Nanobody variants against a TRAM domain-containing protein

The target is a TRAM domain-containing protein from an uncultured Enorma species, and the sequence below may be only one domain of it. The binder is a nanobody of 118 residues. Numbering runs sequentially along each chain as shown, so CDR positions don't follow a standard antibody scheme.

Target sequence: MKLTIERMAYGPDAVARTPEGKTVFVRGGVAGDVVEAAIDSEEKSLIHAHVERVLEPSPDRVEPPCPFVGICGG
Starting nanobody: QVQLVQSGGGLVQAGGSLRLSCAASVRLASIYQMGWYRQAPGKQRELVADITNDDEPYYADSGKGRFTISRDNAKNTVYLQMNRLKPEDTAVYYCHAIIPGRRYTEAWGQGTQVTVSS

The predicted pose of the binder on its target:
């Protein structure tokens, strides 16, 4: 399933939502990523999933803040 | 095991307001997210609104602009203020919580009937 990661939860999980508004806890995602995720389990209004691949990585992914104004943000 | 106890609800005329309450058996800081789903007869249970433990609300389109979700940490209670109610808001409203642990799990309240007459 294609998901946009909205925020980080506690621990290793990231949080997204289905189009219907269900909360999805996604292992391996970072806030701002667009990912292809596989469902690991589904409850009535809660889904557990994991990232199979990152389709569009978050601009903030794995990089420290840049000290140079105008260079890192473009 | 987290228990959710709902109150509020009832019969109201169209255009009126109700406030739903959901009290948790643990401190709200221990709960990642709380909110409400609703289910009309013959329909699937659908999200209405939720709020995270850092006070980030989310509203489904059906109640956006009319409903407000809020938290009272001192009372371990989450509120849904529903204004400008319509007959199509008639449903059983269920409090919902997502609880952290080795994995995130969910808990449900008992349900509260809301009936909006025209």
């Amino acid at each position: 399933m294609k998901l946009t990661i909205e925020r980080m939860a506690y621990g290793p999980d990231a949080v997204a939502r289905t189009p219907e508004g269900k909360t999805v806890f996604v292992r391996g995602g970072v806030a701002g990523d667009v990912v292809e995720a596989a469902i690991d389990s589904e409850e009535k209004s809660l889904i557990h999933a994991h990232v199979e691949r990152v389709l569009e990585p978050s601009p903030d992914r794995v990089e420290p803040p840049c000290p140079f104004v105008g260079i890192c943000g473009g | 095991q987290v228990q959710l106890v709902q109150s509020g609800g009832g019969l109201v005329q169209a255009g009126g307001s109700l406030r739903l309450s959901c009290a948790a058996s643990v401190r709200l800081a221990s709960i990642y997210q709380m909110g409400w789903y609703r289910q009309a007869p013959g329909k699937q249970r659908e999200l209405v609104a939720d709020i995270t433990n850092d006070d980030e609300p989310y509203y489904a389109d059906s109640g956006k602009g009319r409903f407000t979700i809020s938290r009272d940490n001192a009372k371990n209670t989450v509120y849904l203020q529903m204004n400008r109610l319509k007959p199509e808001d008639t449903a059983v409203y269920y409090c919902h919580a997502i609880i952290p642990g080795r994995r995130y799990t969910e808990a449900w309240g008992q349900g509260t009937q809301v009936t909006v007459s025209s």

In its modelled pose, the starting design lay across strands and loops of the target, with all three CDRs and part of the framework in contact. In CDR1, Y32 hydrogen-bonded to target R7 and Q33 to target T23. In CDR2, D50 formed a salt bridge with target R17, Y58 lay against the same arginine, and N53 hydrogen-bonded to target Y10. In CDR3, I98 and Y104 met target F25, R103 reached S41, E43 and H48, and E106 hydrogen-bonded to the backbone of K44 and S45. H96 touched S45, as did the framework residues Y37 and W108.

The structures are models, and every effect on binding given here is a computed judgement, drawn from how a structure prediction model rated the interface, not a laboratory measurement. Each variant was compared with the parent sequence, meaning the best design up to that point.

1. The first variant carried two CDR3 substitutions, H96->N and Y104->F. Together they were predicted to boost binding, and the variant became the parent sequence. H96 had only touched target S45, whereas N96 hydrogen-bonded to it. At 104, the tyrosine's side-chain hydrogen bond to the backbone of Y10 was lost, but the phenylalanine touched A9, Y10, D13 and F25, and the binder's backbone still hydrogen-bonded to H48. A likely reason is that a less polar ring suits this largely nonpolar patch, though the pair was not separated.

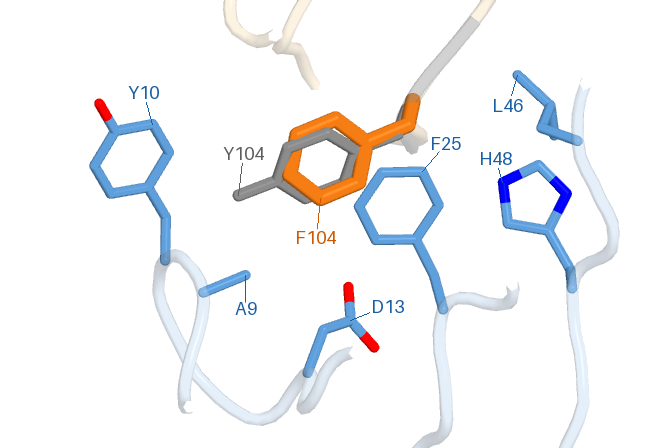
Y104->F, with the old side chain in gray, the new one in orange and target residues A9, Y10, D13, F25, L46 and H48 in blue. Throughout, dashed lines are the polar contacts of just the one model drawn; the discussion ignores those that don't recur across predictions.

2. Next came a single CDR3 substitution, I98->L. It was predicted to boost binding, and L98 was carried forward. Both side chains are nonpolar and the same size, and both lay against target T23, F25 and L46. The listed contacts therefore don't explain the gain. A better fit of the differently branched side chain is possible, but that is a guess.

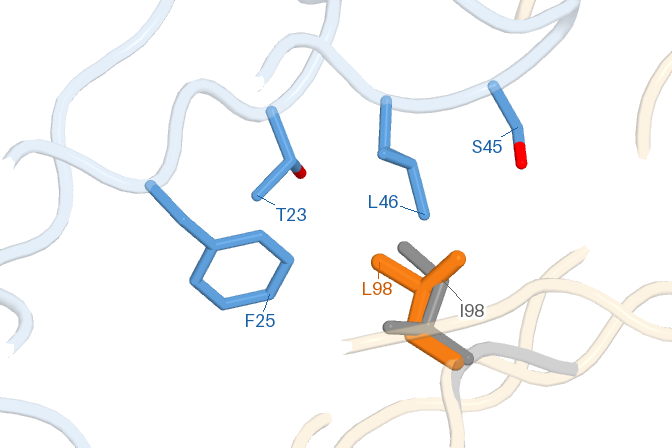
I98->L beside target residues T23, F25, S45 and L46.

3. This variant combined N53->F in CDR2 with F104->K in CDR3. Binding was predicted to diminish strongly, so the parent sequence stayed as it was. N53 had no lasting contact in the parent, and F53 gained one with target Y10. K104 formed a salt bridge with target D13 and kept the backbone hydrogen bond to H48, but lost the contact with A9. The probable cost was placing a charged side chain where an aromatic one had rested against nonpolar neighbours.

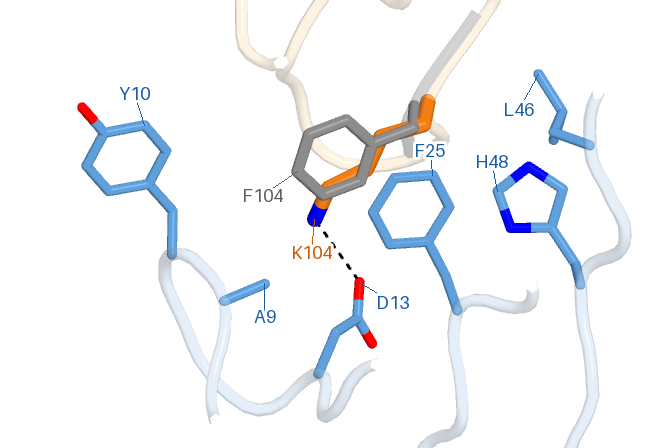
F104->K beside target residues A9, Y10, D13, F25, L46 and H48.

4. Three neighbouring CDR2 positions changed together: T52->D, N53->D and D54->R. The variant was predicted to boost binding and became the parent sequence. Before, this stretch did little, with T52 only grazing target R7. Afterwards D52 and D53 both formed salt bridges with R7, and D53 also hydrogen-bonded to Y10. R54 lay against R7 despite their like charges. Acidic partners for the target's arginine plausibly account for the gain, but the three substitutions were never tested apart.

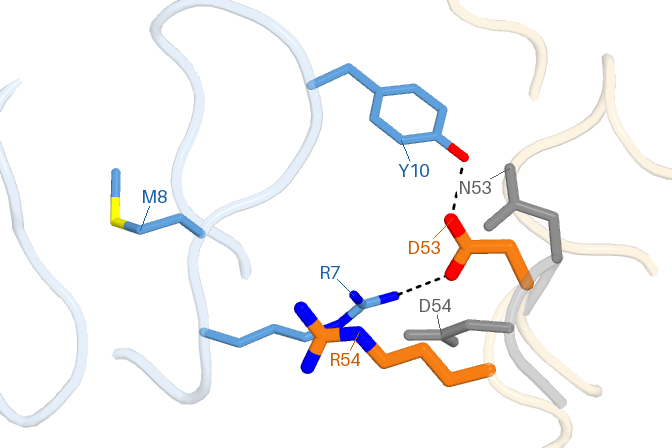
N53->D and D54->R beside target residues R7, M8 and Y10.

5. Here one substitution fell in each CDR: Q33->D, Y58->E and P100->S. Binding was predicted to diminish strongly, and the parent sequence was kept. In the parent, Q33 hydrogen-bonded to target T23, Y58 lay against R17 and G21, and P100 touched Y10. The model could not place the variant reliably on the target, so there are no new contacts to interpret. Losing the aromatic ring at 58 may have contributed, but the blame can't be divided.

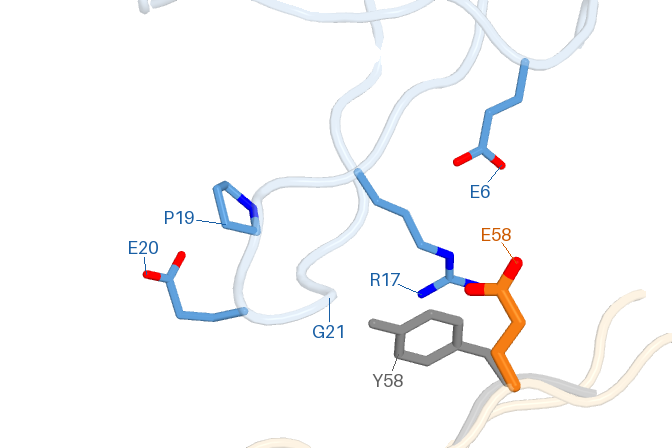
Y58->E, laid onto the earlier design's pose, beside target residues E6, R17, P19, E20 and G21.

6. The substitutions were R54->L and Y58->K in CDR2, and F104->W in CDR3. Together they were predicted to diminish binding by a large margin, and none was kept. L54 still touched target R7, now without the like charge. K58 formed a salt bridge with target E6 and remained against R17, but lost G21. W104 met A9, Y10, F25 and H48 and hydrogen-bonded to D13, while the backbone hydrogen bond to H48 disappeared. The larger tryptophan may have disturbed that backbone contact; new bonds elsewhere did not make up the loss.

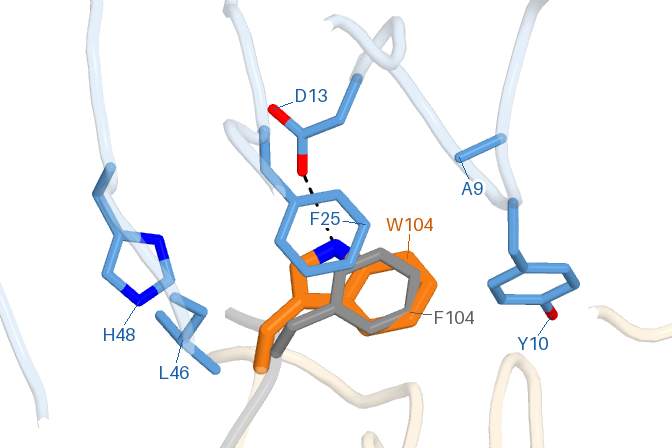
F104->W beside target residues A9, Y10, D13, F25, L46 and H48.

7. Two CDR3 substitutions were paired, N96->K and R103->K. Binding was predicted to diminish, and the parent sequence stood. N96 had hydrogen-bonded to target S45, while K96 made only a slight contact there. At 103, arginine and lysine both lay against H48. Framework residue R45 also lost its contact with target K44. An extra positive charge at 96, in a region that already includes K44, is one plausible cause.

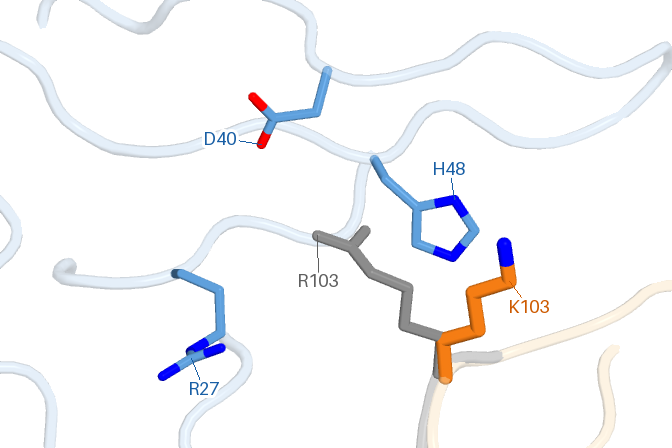
R103->K beside target residues R27, D40 and H48.

8. This variant held R103->Y and E106->N, both in CDR3. It was predicted to diminish binding strongly and was not carried forward. R103 had lain against target H48, but Y103 kept no lasting contact. E106 had hydrogen-bonded to both the side chain and the backbone of S45. N106 hydrogen-bonded to E43 and S45 and touched L46, but lost the bond to the S45 backbone. Asparagine removed the like charge near E43, yet that relief evidently did not offset what the pair gave up.

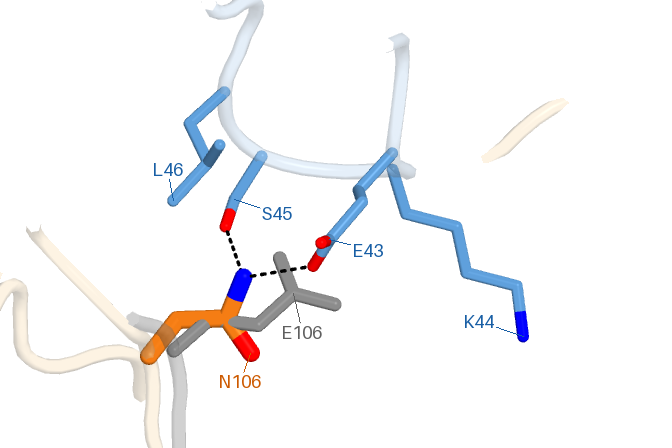
E106->N beside target residues E43, K44, S45 and L46.

9. Y58->G in CDR2 was combined with F104->L in CDR3. The predicted effect was to diminish binding strongly, so the parent sequence remained. Y58 had rested against target R17 and G21, and F104 against A9, Y10, D13 and F25. Again the variant could not be placed with confidence, leaving no new contacts to read. Both substitutions removed an aromatic ring, a reasonable suspect for the loss, though either could have done the damage.

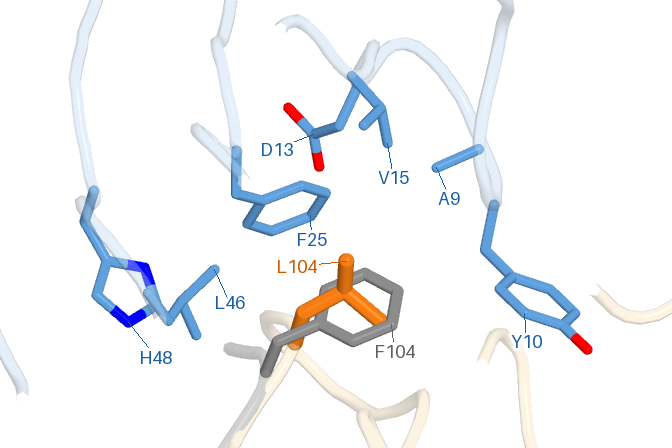
F104->L beside target residues A9, Y10, D13, V15, F25, L46 and H48.

10. The substitutions were Y32->F in CDR1 and N96->F in CDR3. This pair was predicted to boost binding, and both were carried into the parent sequence. F32 gave up the tyrosine's hydrogen bond to target R7 and its contact with Y10, but stayed against R7, A9, V15 and F25. F96 exchanged a hydrogen bond with S45 for simple contact. Elsewhere, R103 gained hydrogen bonds to S41 and H48, and E106 gained one to the backbone of K44, while R102 lost a backbone hydrogen bond to R27. The less polar ring at 32 may suit its mostly nonpolar surroundings, but the two effects can't be separated.

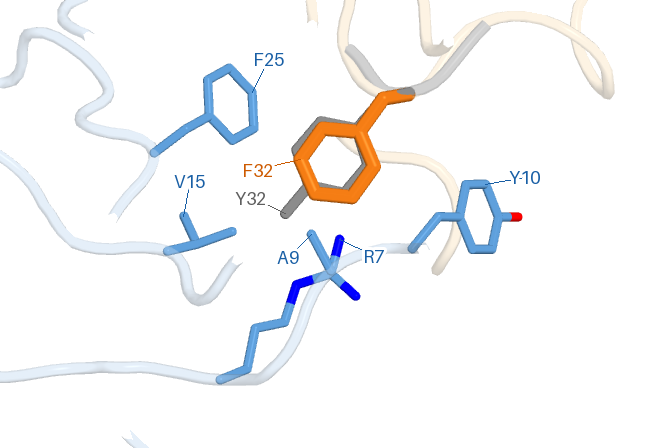
Y32->F beside target residues R7, A9, Y10, V15 and F25.

11. D52->T and R54->S in CDR2 were joined by F104->W in CDR3. Binding was predicted to diminish strongly, and the parent sequence was retained. T52 touched target R7 but could not form the salt bridge that D52 had made, and D53 lost its own salt bridge with R7 as well. S54 had no lasting contact. W104 hydrogen-bonded to D13, but the backbone bond to H48 was gone, along with R103's bonds to S41 and H48. Weaker charge pairing at R7 is a likely part of the cost.

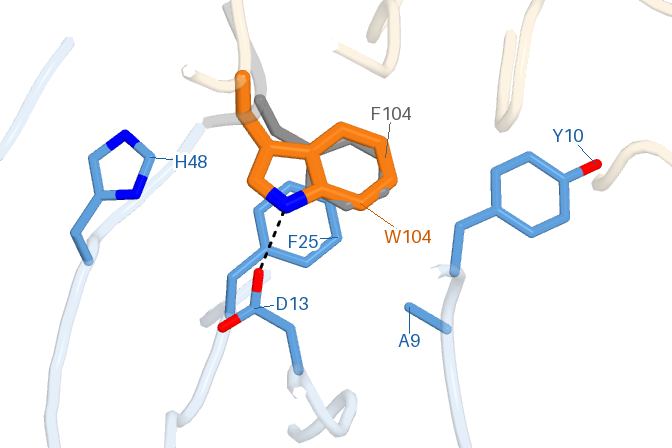
F104->W beside target residues A9, Y10, D13, F25 and H48.

12. Q33->N in CDR1 was paired with D50->I in CDR2. The variant was predicted to diminish binding strongly, and the parent sequence was unchanged. Q33's hydrogen bond to target T23 dwindled to a marginal contact with the shorter asparagine. D50 had formed a salt bridge with R17, whereas I50 only skimmed R17, G21 and T23. R103's hydrogen bonds to S41 and H48 also vanished. An uncharged isoleucine cannot pair with an arginine, which probably explains some of the loss.

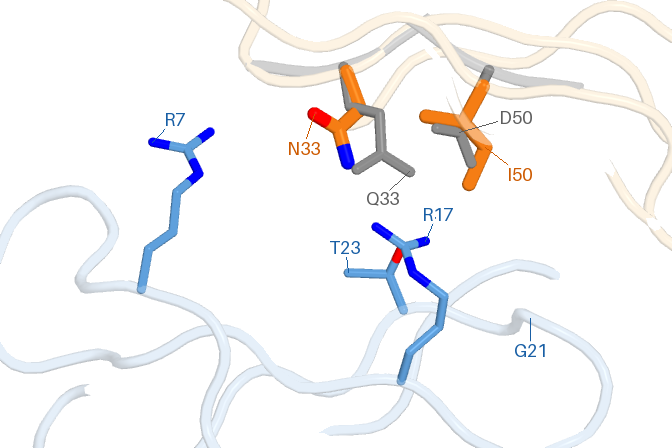
Q33->N and D50->I beside target residues R7, R17, G21 and T23.

13. Three substitutions came together: D52->V in CDR2, with F96->W and L98->E in CDR3. They were predicted to diminish binding strongly, and none was kept. In the parent, D52 formed a salt bridge with target R7, F96 touched S45, and L98 lay against T23, F25 and L46. The model gave no dependable placement for the variant. A charged glutamate is a poor match for the nonpolar F25 and L46, but the loss of D52 is an equally fair suspect.

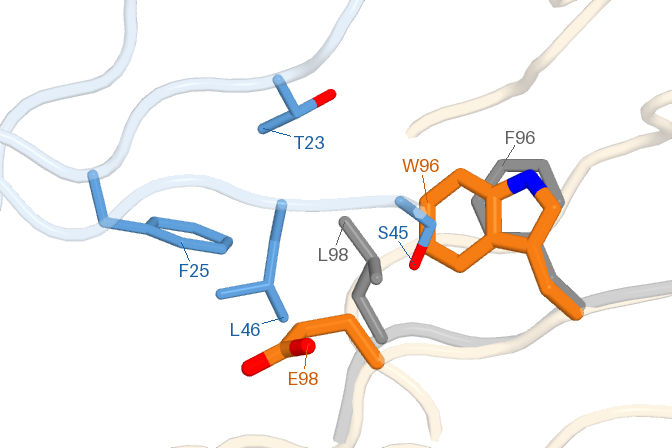
F96->W and L98->E, laid onto the earlier design's pose, beside target residues T23, F25, S45 and L46.

14. R54->Y in CDR2 was combined with L98->F and R103->E in CDR3. Binding was predicted to diminish, and the parent sequence held. Y54 still touched target R7, and F98 kept T23, F25 and L46 while adding S45. At 103, however, the hydrogen bonds to S41 and H48 were lost, and glutamate only grazed R27 and H48. The clearest loss of contact was therefore at 103, although this does not prove that the other two substitutions were harmless.

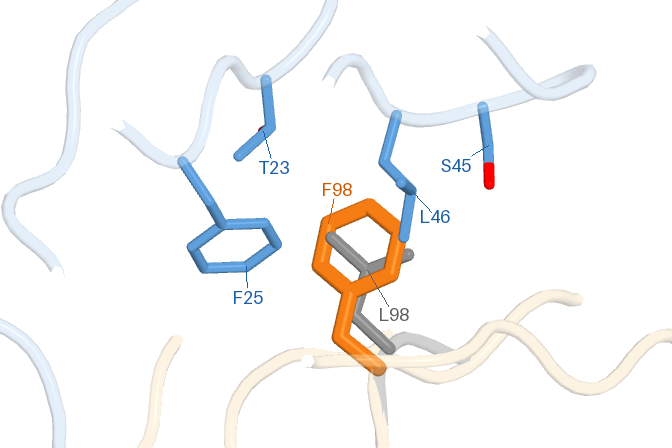
L98->F beside target residues T23, F25, S45 and L46.

15. Both substitutions lay in CDR3: L98->G and F104->H. The pair was predicted to diminish binding by a wide margin, and the parent sequence was kept. G98 had no lasting contact with the target, where L98 had met T23, F25 and L46. H104 hydrogen-bonded to D13 and kept both F25 and the backbone bond to H48, but lost A9. R103 also lost its hydrogen bond to H48. Glycine has no side chain to cover the nonpolar patch, a likely contributor.

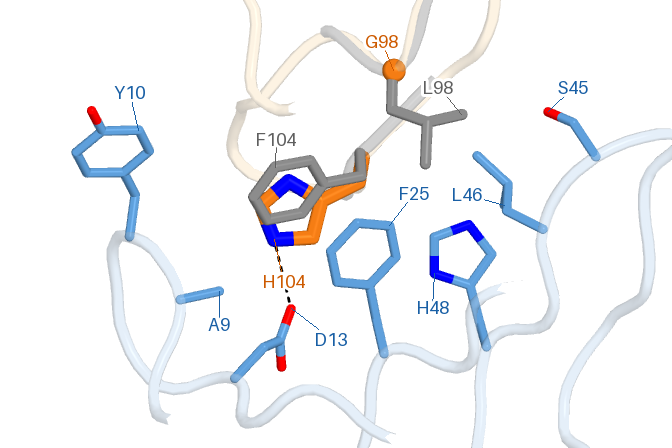
L98->G and F104->H beside target residues A9, Y10, D13, F25, S45, L46 and H48.

16. D52->G in CDR2 was paired with L98->V in CDR3. Binding was predicted to diminish strongly, and neither substitution was adopted. G52 lost the salt bridge with target R7 and made no lasting contact in its place. V98 stayed against F25 and L46 but no longer met T23. Loss of the acidic side chain at 52 is the plainer explanation, though the smaller valine may also have cost something.

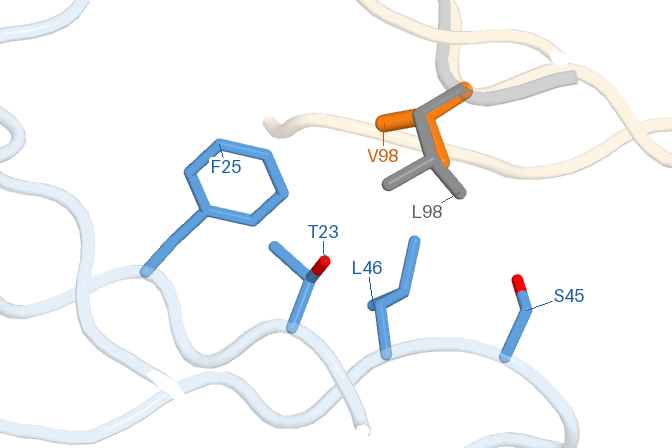
L98->V beside target residues T23, F25, S45 and L46.

17. The last variant had one CDR3 substitution, P100->L. It was predicted to diminish binding, so the parent sequence did not change. Proline and leucine both touched target Y10, and no other contact changed. The contacts therefore don't explain the result. Proline's greater rigidity may help hold the loop, but nothing here tests that.

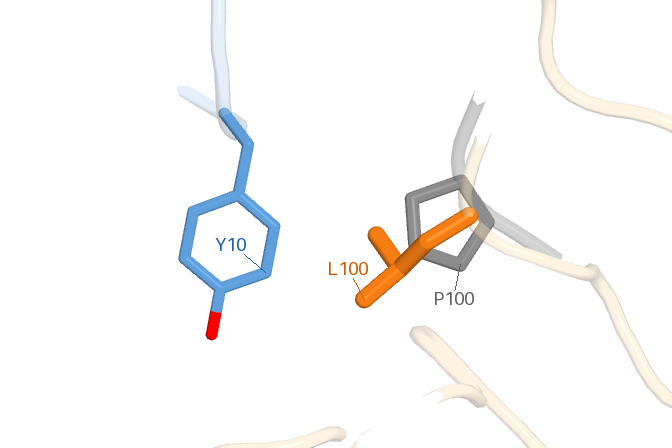
P100->L beside target residue Y10.

The overall best design was thus the tenth variant, which differs from the start by Y32->F, T52->D, N53->D, D54->R, H96->F, I98->L and Y104->F. It was predicted to bind far more strongly than the starting nanobody, with a confidently modelled interface.

Final nanobody: QVQLVQSGGGLVQAGGSLRLSCAASVRLASIFQMGWYRQAPGKQRELVADIDDRDEPYYADSGKGRFTISRDNAKNTVYLQMNRLKPEDTAVYYCFALIPGRRFTEAWGQGTQVTVSS

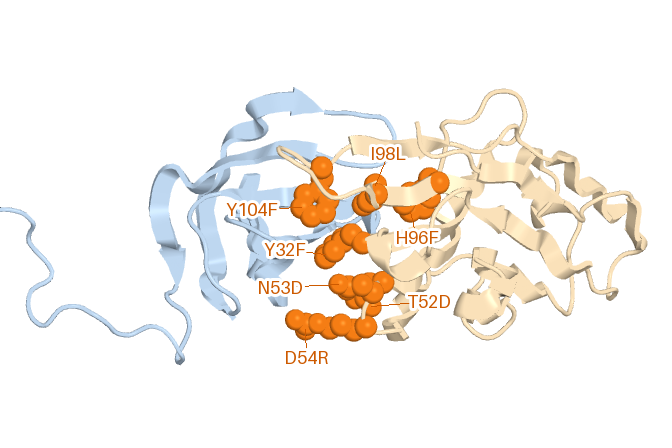
The whole final complex, with the target in pale blue, the nanobody in pale orange and the side chains that differ from the start as orange spheres.

What this target wants from a binder

The predictions favor nonpolar side chains over the patch around target A9, F25 and L46. Leucine at 98 is the best supported, since it beat isoleucine on its own; glutamate, phenylalanine, glycine and valine there all appeared in weaker variants, but always with other substitutions. Phenylalanine is favored at 104. Lysine, tryptophan, leucine and histidine each came with a large predicted loss, again in company, even when they gained a bond to D13. Phenylalanine at 32 and 96 arrived as a pair, so their separate value is unknown.

Acidic side chains suit the target's arginines: D50 faces R17, while D52 and D53 face R7. Every variant that removed one of these acids was predicted to bind far less well, though never through that substitution alone. R54 is less certain, because it sits near R7 with the same charge and was never tested by itself.

Q33, Y58, R103 and E106 are best left alone on present evidence. They offer, in turn, a hydrogen bond to T23, an aromatic face against R17 and G21, hydrogen bonds to S41 and H48, and hydrogen bonds along K44 and S45. P100 is also worth keeping, since leucine alone was predicted to diminish binding.

The main things to avoid are charge within the nonpolar patch, loss of the acids facing R7 and R17, and trading an established contact for a single new polar bond.